Mutating an antibody Fv against a Clostridium single-stranded DNA-binding protein

The target is a single-stranded DNA-binding protein from Clostridium. The site spans a helical stretch, neighbouring strands and their connecting loops.

Target sequence: MNRVMLIGRLTKDAELKQIEDRDVSLLRFVIAVNRYYNKENSKTDYIPIVVWGRHAEAIHKYMKKGKLISVVGRIQARNYEDKNGNKKYGIEIVSNEIKFLDPKKIDKVVSN

Starting Fv: VH: EVTLKESGPALVKPTQTLTLTCTFSGFKLSTFSVEFGWIRQPPGKALEWLANIYFDDDKAYNPSLKNRLTISKDTSKNQVVLTMTNMDPVDTATYYCARLYSLKNPVWGQGTMVTVSS VL: DIQMTQSPSSLSASVGDRVTITCLASEDLTPYMAWYQQKPGKAPKLLIYAADSRKSGVPSRFSGSGSGTDYTLTISSLQPEDFATYYCQQDRLQRDTFGGGTKVEIK

This is the structural model for those sequences.
Amino acid sequence: MNRVMLIGRLTKDAELKQIEDRDVSLLRFVIAVNRYYNKENSKTDYIPIVVWGRHAEAIHKYMKKGKLISVVGRIQARNYEDKNGNKKYGIEIVSNEIKFLDPKKIDKVVSN
Amino acid sequence: EVTLKESGPALVKPTQTLTLTCTFSGFKLSTFSVEFGWIRQPPGKALEWLANIYFDDDKAYNPSLKNRLTISKDTSKNQVVLTMTNMDPVDTATYYCARLYSLKNPVWGQGTMVTVSS
Amino acid sequence: DIQMTQSPSSLSASVGDRVTITCLASEDLTPYMAWYQQKPGKAPKLLIYAADSRKSGVPSRFSGSGSGTDYTLTISSLQPEDFATYYCQQDRLQRDTFGGGTKVEIK
């Protein structure tokens, strides 16, 4: 079983990227997840997230720095070489379930 | 150019199992982050989602039909297959397959009419 | 499960009329709402995705709006080719639930 559930805030605006030769889009972004255990040792985990396909296309314009989201997904190993040829080993969360948790600004006029 | 074509029997008897095949051209199922689905429409009625299959072989089914549906893919044949058991006359519909992983360029098949009758 | 209530189920309108179709969801779908047009004998055709984004090639008289549970498709000036059935569709939870449809007929 491989399942992750996180709540955190975007560290930067996320940009929609198009994969060459395909109608495939993706978002890669980082969320800040706070560890709340005491004031002296408060820490933040920075968790890399990727969203693929139509869900990335649907949400990208709302993915602004500071947005509070819930993320459900799975851990995926991410191995690559940097520009210097060094091998890098990391993880990212692959998600297709992003929910916006910030209260919406009231933009409906009930009486109108 | 990406195209989808549904194939299967036009007539099925009650209680039989329906097998529908969606064949793709212009792309490969092994393409990363690809998502496909089956949708049906009874004559004169609304569209009803049936099942989706994803690149990582994850699947989702319409809860009201879950026990009757199986979706699978065959990447070597570039096909997605839907199986529906215990067919009934109320299942008479046009069945569509669709590639829905891109909202900007969704692709639907032309549909195949399946009639369930004695 | 997400329930979608689309209204009206049908309407009659004249060329040039402003037409408004509403879709109410049982849950917050922001921004996971799409609108499809379907003509008899044809597969559905995407008009609007992500609540308010018009698909390339779709005439500007079609617009989508809404958020949360309330969504609207508007045709600002109905044309003869717009007589069709319209469906809202959500895809938030990897389930492609459709509304009941709205048939737009010529008066």
């Amino acid at each position: 079983m491989n399942r992750v559930m996180l709540i955190g805030r975007l560290t930067k605006d996320a940009e929609l990227k198009q994969i060459e030769d395909r109608d495939v889009s993706l978002l890669r972004f980082v969320i800040a997840v706070n560890r709340y255990y005491n004031k002296e040792n408060s820490k933040t985990d920075y968790i890399p997230i990727v969203v693929w396909g139509r869900h990335a296309e649907a949400i990208h314009k709302y993915m602004k720095k500071g947005k509070l989201i819930s993320v459900v997904g799975r851990i995926q190993a991410r191995n690559y070489e940097d520009k210097n040829g060094n091998k890098k080993y990391g993880i990212e969360i692959v998600s297709n379930e992003i929910k916006f948790l910030d209260p919406k600004k009231i933009d409906k006029v009930v009486s109108n | 150019e990406v195209t989808l074509k549904e194939s299967g029997p036009a007539l099925v008897k009650p209680t039989q199992t329906l097998t529908l095949t969606c064949t793709f051209s212009g792309f490969k199922l092994s393409t990363f982050s690809v998502e496909f689905g089956w949708i049906r429409q009874p004559p004169g009625k609304a569209l009803e989602w049936l099942a989706n299959i994803y690149f990582d072989d994850d699947k989702a089914y319409n809860p009201s039909l879950k026990n009757r549906l199986t979706i699978s893919k065959d990447t070597s044949k570039n096909q997605v297959v839907l199986t529906m058991t215990n067919m009934d006359p109320v299942d008479t519909a046009t069945y569509y397959c669709a590639r829905l992983y891109s909202l900007k360029n969704p692709v639907w098949g032309q549909g195949t009419m399946v009639t369930v009758s004695s | 499960d997400i329930q979608m209530t689309q209204s009206p189920s049908s309407l009659s309108a004249s060329v040039g009329d402003r037409v408004t179709i509403t879709c109410l969801a049982s849950e917050d779908l922001t921004p996971y709402m799409a609108w499809y047009q379907q003509k008899p004998g044809k597969a559905p055709k995407l008009l609007i995705y992500a609540a308010d984004s018009r698909k390339s090639g779709v005439p500007s008289r079609f617009s989508g709006s809404g958020s949360g549970t309330d969504y609207t498709l508007t045709i600002s000036s109905l044309q003869p080719e717009d007589f069709a059935t319209y469906y809202c569709q959500q895809d938030r939870l990897q389930r492609d639930t459709f509304g009941g449809g709205t048939k737009v007929e010529i008066k």

All structures and binding changes here are computed predictions, with no measurement to confirm them. Antibody residues carry H: or L: for the heavy or light chain, target residues have no prefix, and numbering is sequential along each chain. Each mutant is made from, and compared with, the current lead, initially the starting Fv.

The short version for H:serine 33 to glycine, H:tyrosine 101 to glutamine, L:threonine 30 to glutamine and L:arginine 92 to phenylalanine: better predicted binding. H:Gln101 trades packing on Asp23 and Val24 for hydrogen bonds to the Arg22 and Asp23 backbone, while H:Gly33 largely gives up Trp52. L:Phe92 lies against Lys99, where arginine had put like charges together. Relieving that repulsion plausibly helps, though no mutation is isolated. This becomes the current lead.

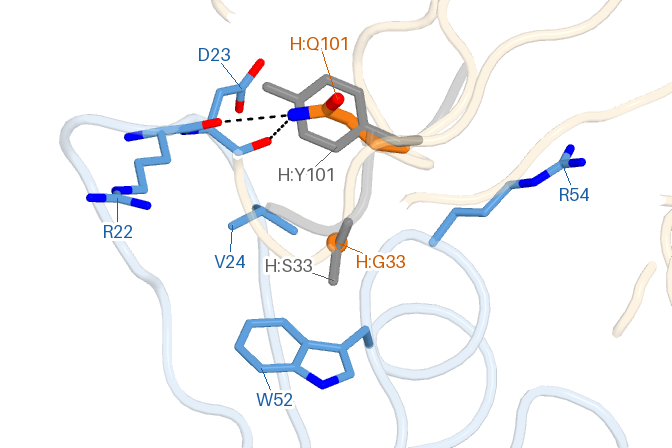
H:tyrosine 101 to glutamine and H:serine 33 to glycine near Arg22, Asp23 and Trp52, with old side chains gray, new ones orange and target residues blue. Only one of the repeated predictions is pictured each time, with dashes for its possible hydrogen bonds; a bond that most other predictions lack is treated as absent in the text.

Swap in H:aspartate 56 to asparagine, H:glutamine 101 to tyrosine, L:glutamine 30 to glutamate and L:phenylalanine 92 to threonine, and the Fv ends up a weaker predicted binder. It cannot be placed reliably, so losing the H:Asp56 salt bridge to Arg74 and the ring on Lys99 is only a possible explanation.

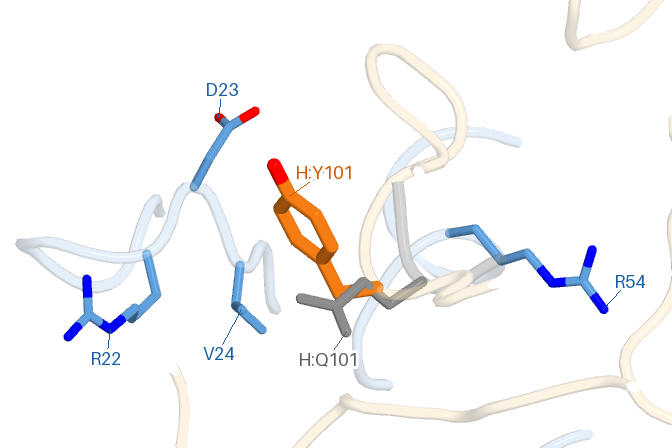
H:glutamine 101 to tyrosine near Arg22, Asp23, Val24 and Arg54.

The H:threonine 31 to isoleucine mutant, set against the current lead, is predicted to bind equally well. Packing on Arg22 fades to a graze as L:Leu93 picks up Glu97. Threonine stays.

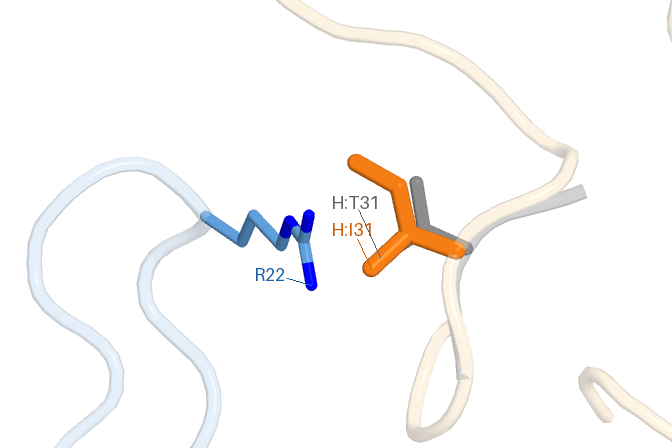
H:threonine 31 to isoleucine beside Arg22.

Mutating H:glutamine 101 to leucine, L:glutamine 30 to tyrosine and L:tyrosine 32 to tryptophan compromises predicted affinity. Leucine cannot make glutamine's hydrogen bonds to Arg22 and Asp23, and the bulkier L:Trp32 leaves His55, Ile59 and Ile98 to sit on Glu57 and Ala58. Gains such as L:Tyr30 against Tyr62 and Phe100 apparently do not compensate.

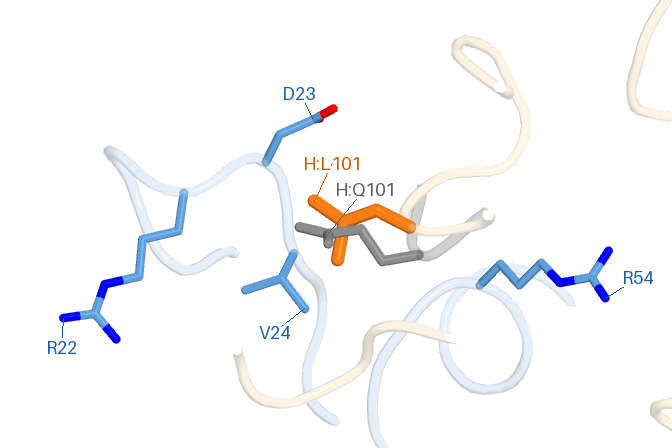
H:glutamine 101 to leucine near Arg22, Asp23, Val24 and Arg54.

For H:asparagine 105 to proline, the prediction is far worse binding. The asparagine only grazes Asp23, and the mutant has no dependable pose, so contacts do not explain this. Proline may distort the CDR-H3 backbone.

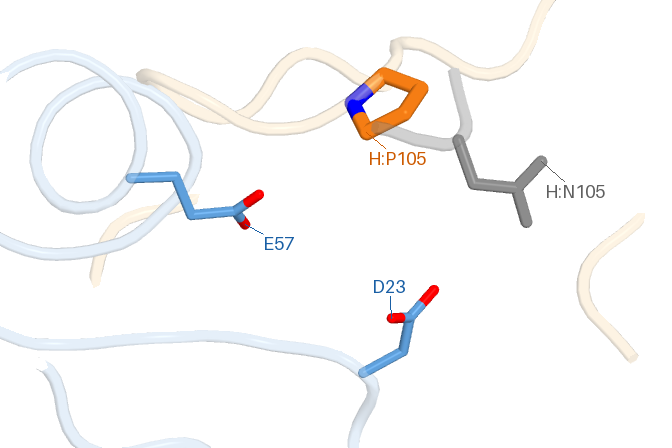
H:asparagine 105 to proline near Asp23 and Glu57, with the mutant laid onto the earlier pose.

Change H:serine 102 to tyrosine and the Fv ends up a stronger binder in the model. Serine hardly reaches the target, whereas tyrosine lies across Arg54, Glu57 and Ala58 and hydrogen-bonds to Arg54. The loop also rearranges: H:Gln101 loses its hydrogen bonds and H:Lys104 pairs with Asp23. The extra reach probably helps, and the mutation is carried forward.

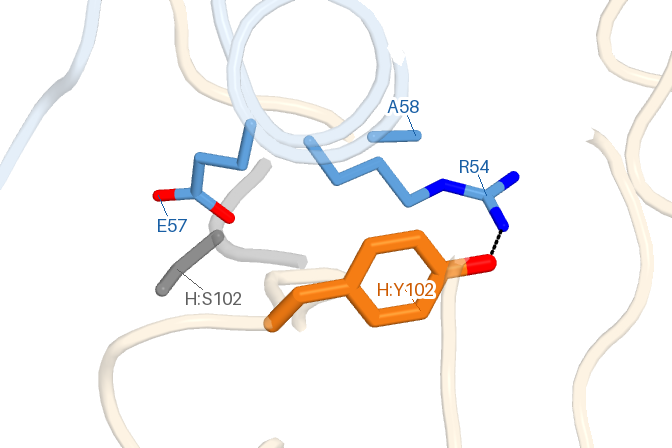
H:serine 102 to tyrosine near Arg54, Glu57 and Ala58, with the old binder laid onto the new pose.

Against the current lead, H:tyrosine 102 to glutamine is computed to be equivalent. Glutamine leaves the helix for Asp23, and H:Gln101 recovers its hydrogen bonds, suggesting that the loop has alternative, comparable arrangements. Tyrosine stays.

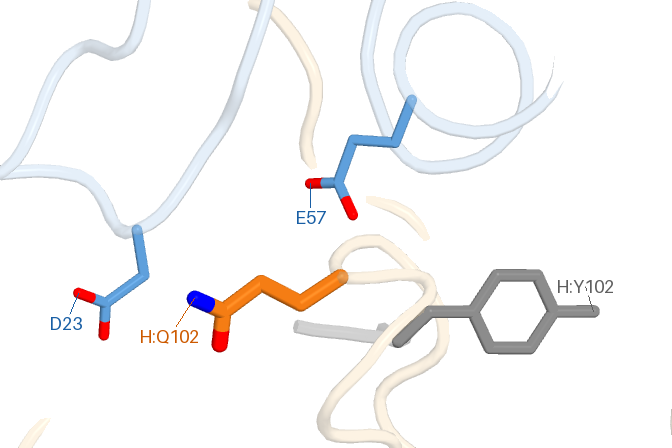
H:tyrosine 102 to glutamine near Asp23 and Glu57, with the old binder laid onto the new pose.

The L:glutamine 94 to arginine mutation boosts predicted affinity. Glutamine simply rests on Asn96; arginine hydrogen-bonds to it and extends to form a salt bridge with Glu97. Length and complementary charge are the likely reasons, and this becomes the current lead.

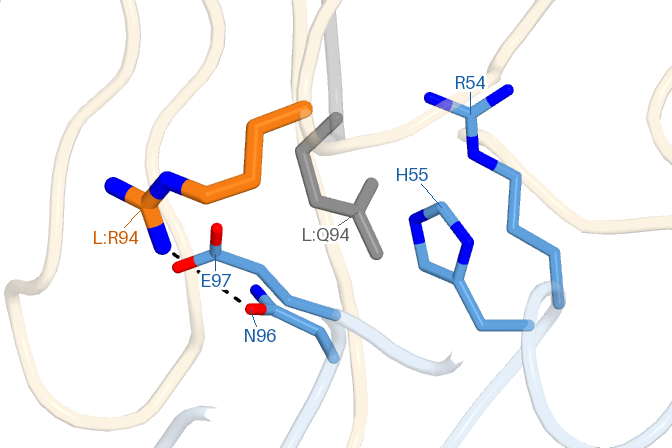
L:glutamine 94 to arginine near Asn96 and Glu97.

The short version for H:asparagine 52 to glutamate, H:leucine 100 to tyrosine, H:lysine 104 to arginine and L:glutamine 30 to histidine: far worse predicted binding. No trustworthy pose emerges. Tyrosine might crowd Arg54, where H:Leu100 packs, but the cause is unresolved.

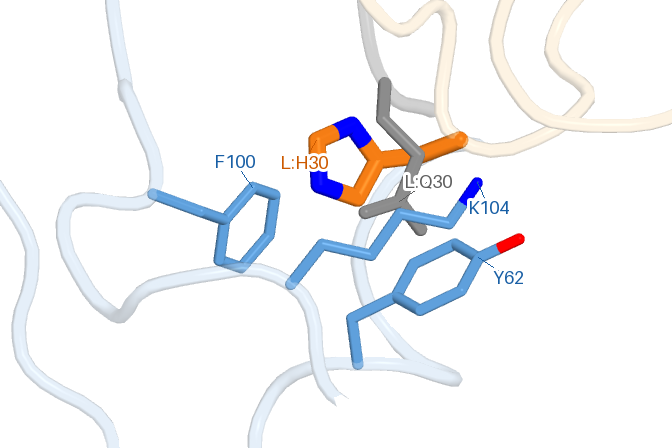
L:glutamine 30 to histidine near the target's Tyr62, Phe100 and Lys104.

Swap H:tyrosine 54 to asparagine and the Fv is expected to bind much like the current lead. The smaller side chain nearly loses Asn96, so that packing seems to contribute little. The mutation is not kept.

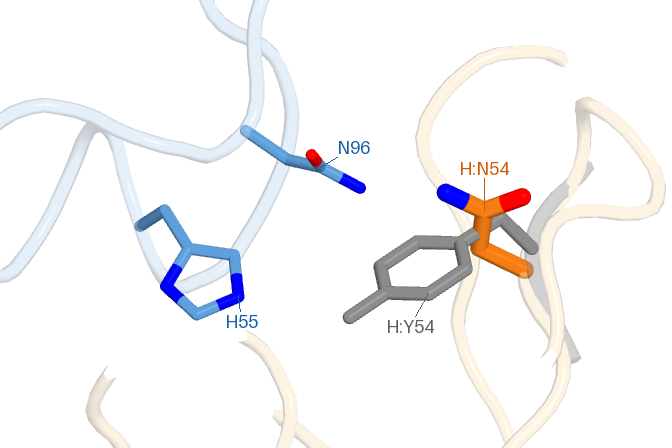
H:tyrosine 54 to asparagine near His55 and Asn96.

The mutant combining H:phenylalanine 32 to threonine, L:tyrosine 32 to phenylalanine and L:aspartate 96 to glutamate is a stronger predicted binder than the current lead. H:Thr32 still touches Trp52, and L:Glu96 keeps the salt bridge to Arg54. L:Phe32 gives up a hydrogen bond to the Ile98 backbone but spreads from Ile59 onto His55 and Ala58. The ring may seat better without its hydroxyl, although credit cannot be divided. All three are carried forward.

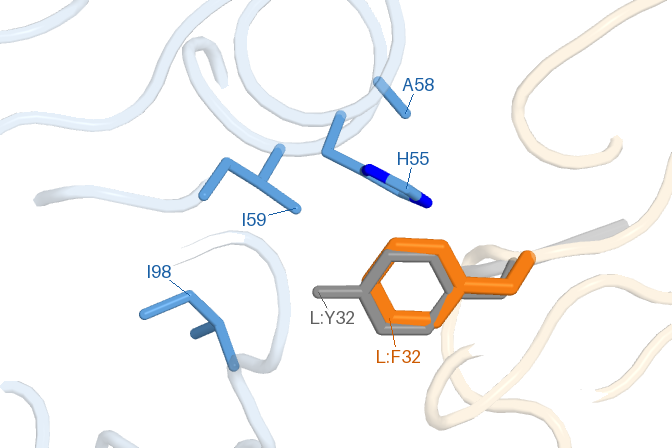
L:tyrosine 32 to phenylalanine near His55, Ala58, Ile59 and Ile98.

Mutating H:tyrosine 102 to serine, H:leucine 103 to tyrosine, H:lysine 104 to phenylalanine and L:arginine 94 to asparagine leaves predicted affinity about the same. H:Tyr103 takes over packing on Arg54 and Ala58, and H:Phe104 reaches Leu16, Gln18 and Glu57. These may offset the lost H:Tyr102 ring and Glu97 salt bridge. The current lead stands.

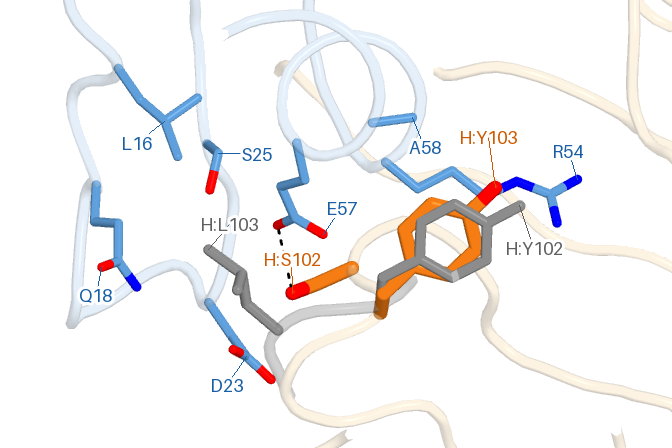
H:leucine 103 to tyrosine and H:tyrosine 102 to serine near Arg54, Glu57 and Ala58.

For H:tyrosine 54 to leucine, H:phenylalanine 55 to histidine, H:tyrosine 102 to asparagine and L:aspartate 28 to glutamate, the prediction is worse binding. H:Leu54 slips off Asn96, H:His55 loses Trp52, and H:Asn102 abandons the helix to hydrogen-bond with Asp23. L:Glu28 keeps the salt bridge to the target's Lys104, so the combined loss of aromatic packing is the likelier cause.

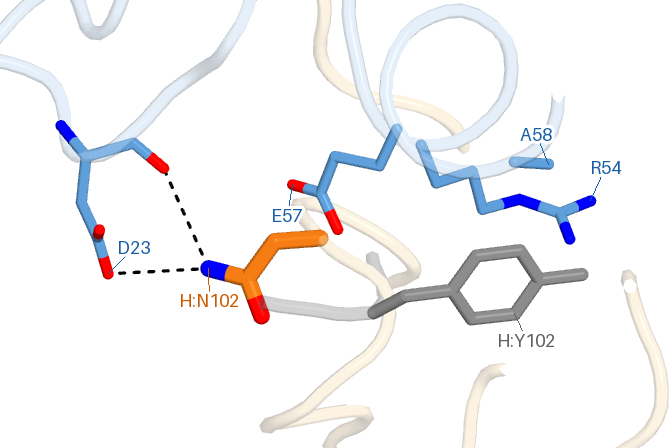
H:tyrosine 102 to asparagine near Asp23, Arg54, Glu57 and Ala58.

Introduce H:glutamine 101 to glycine, H:leucine 103 to tyrosine and L:proline 31 to valine, and modelled binding ends up much as before. H:Gly101 bonds backbone to backbone with Arg54, and H:Tyr103 covers Arg54 as H:Tyr102 moves to Asp23 and Val24. L:Val31 loses Phe100. The exchanges seem to balance, and none is kept.

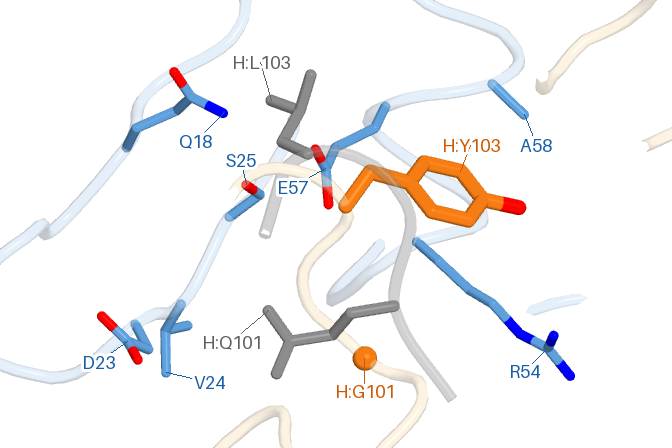
H:leucine 103 to tyrosine and H:glutamine 101 to glycine near Asp23, Arg54 and Glu57.

The H:leucine 103 to histidine mutant, set against the current lead, is predicted to be equivalent. Packing on Gln18 and Glu57 goes, but the backbone hydrogen bond to Glu57 survives, as it does with tyrosine, so the side chain seems secondary. Leucine stays.

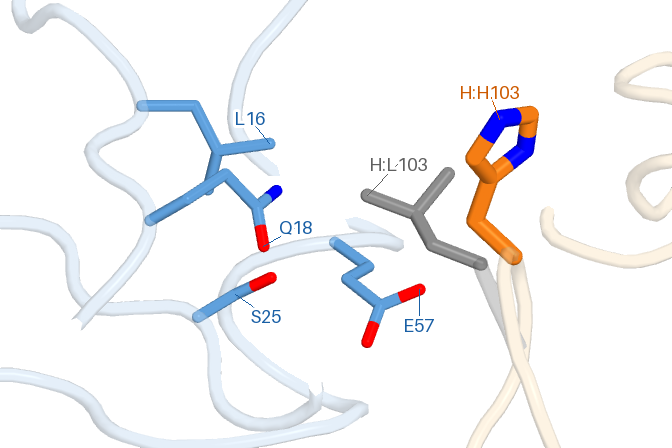
H:leucine 103 to histidine near Gln18 and Glu57.

The best design carries H:Thr32, H:Gly33, H:Gln101, H:Tyr102, L:Gln30, L:Phe32, L:Phe92, L:Arg94 and L:Glu96. It is predicted to bind far better than the start, with moderate confidence in the modelled interface.

Final Fv: VH: EVTLKESGPALVKPTQTLTLTCTFSGFKLSTTGVEFGWIRQPPGKALEWLANIYFDDDKAYNPSLKNRLTISKDTSKNQVVLTMTNMDPVDTATYYCARLQYLKNPVWGQGTMVTVSS VL: DIQMTQSPSSLSASVGDRVTITCLASEDLQPFMAWYQQKPGKAPKLLIYAADSRKSGVPSRFSGSGSGTDYTLTISSLQPEDFATYYCQQDFLRRETFGGGTKVEIK

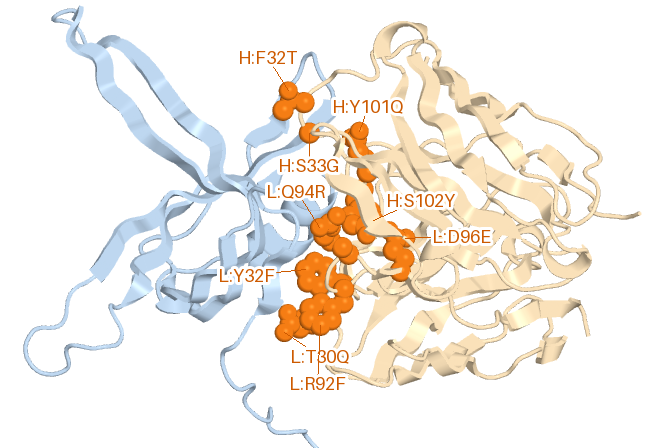
The final complex, with the target pale blue, the binder pale orange and side chains that differ from the start as orange spheres.

The predictions favor a binder that surrounds Arg54 with acidic side chains (H:Glu35, L:Asp91, L:Glu96) and packing from H:Leu100. Further acids, H:Asp56, L:Asp52 and L:Asp28, meet Arg74, Lys61 and Lys104 respectively, though none is tested alone. The clearest individual gains come from arginine at L:94, facing Asn96 and Glu97, and a side chain with reach at H:102, where tyrosine and glutamine do equally well.

On evidence from combined mutations, the predictions also favor phenylalanine at L:32 against the helix, phenylalanine over a positive charge at L:92 beside Lys99, and keeping the H:Phe55 ring on Trp52. H:31, H:54 and H:103 tolerate the single replacements tried. The predictions argue against proline at H:105, against removing several aromatic contacts together and, less certainly, against extra bulk at H:100 or L:32.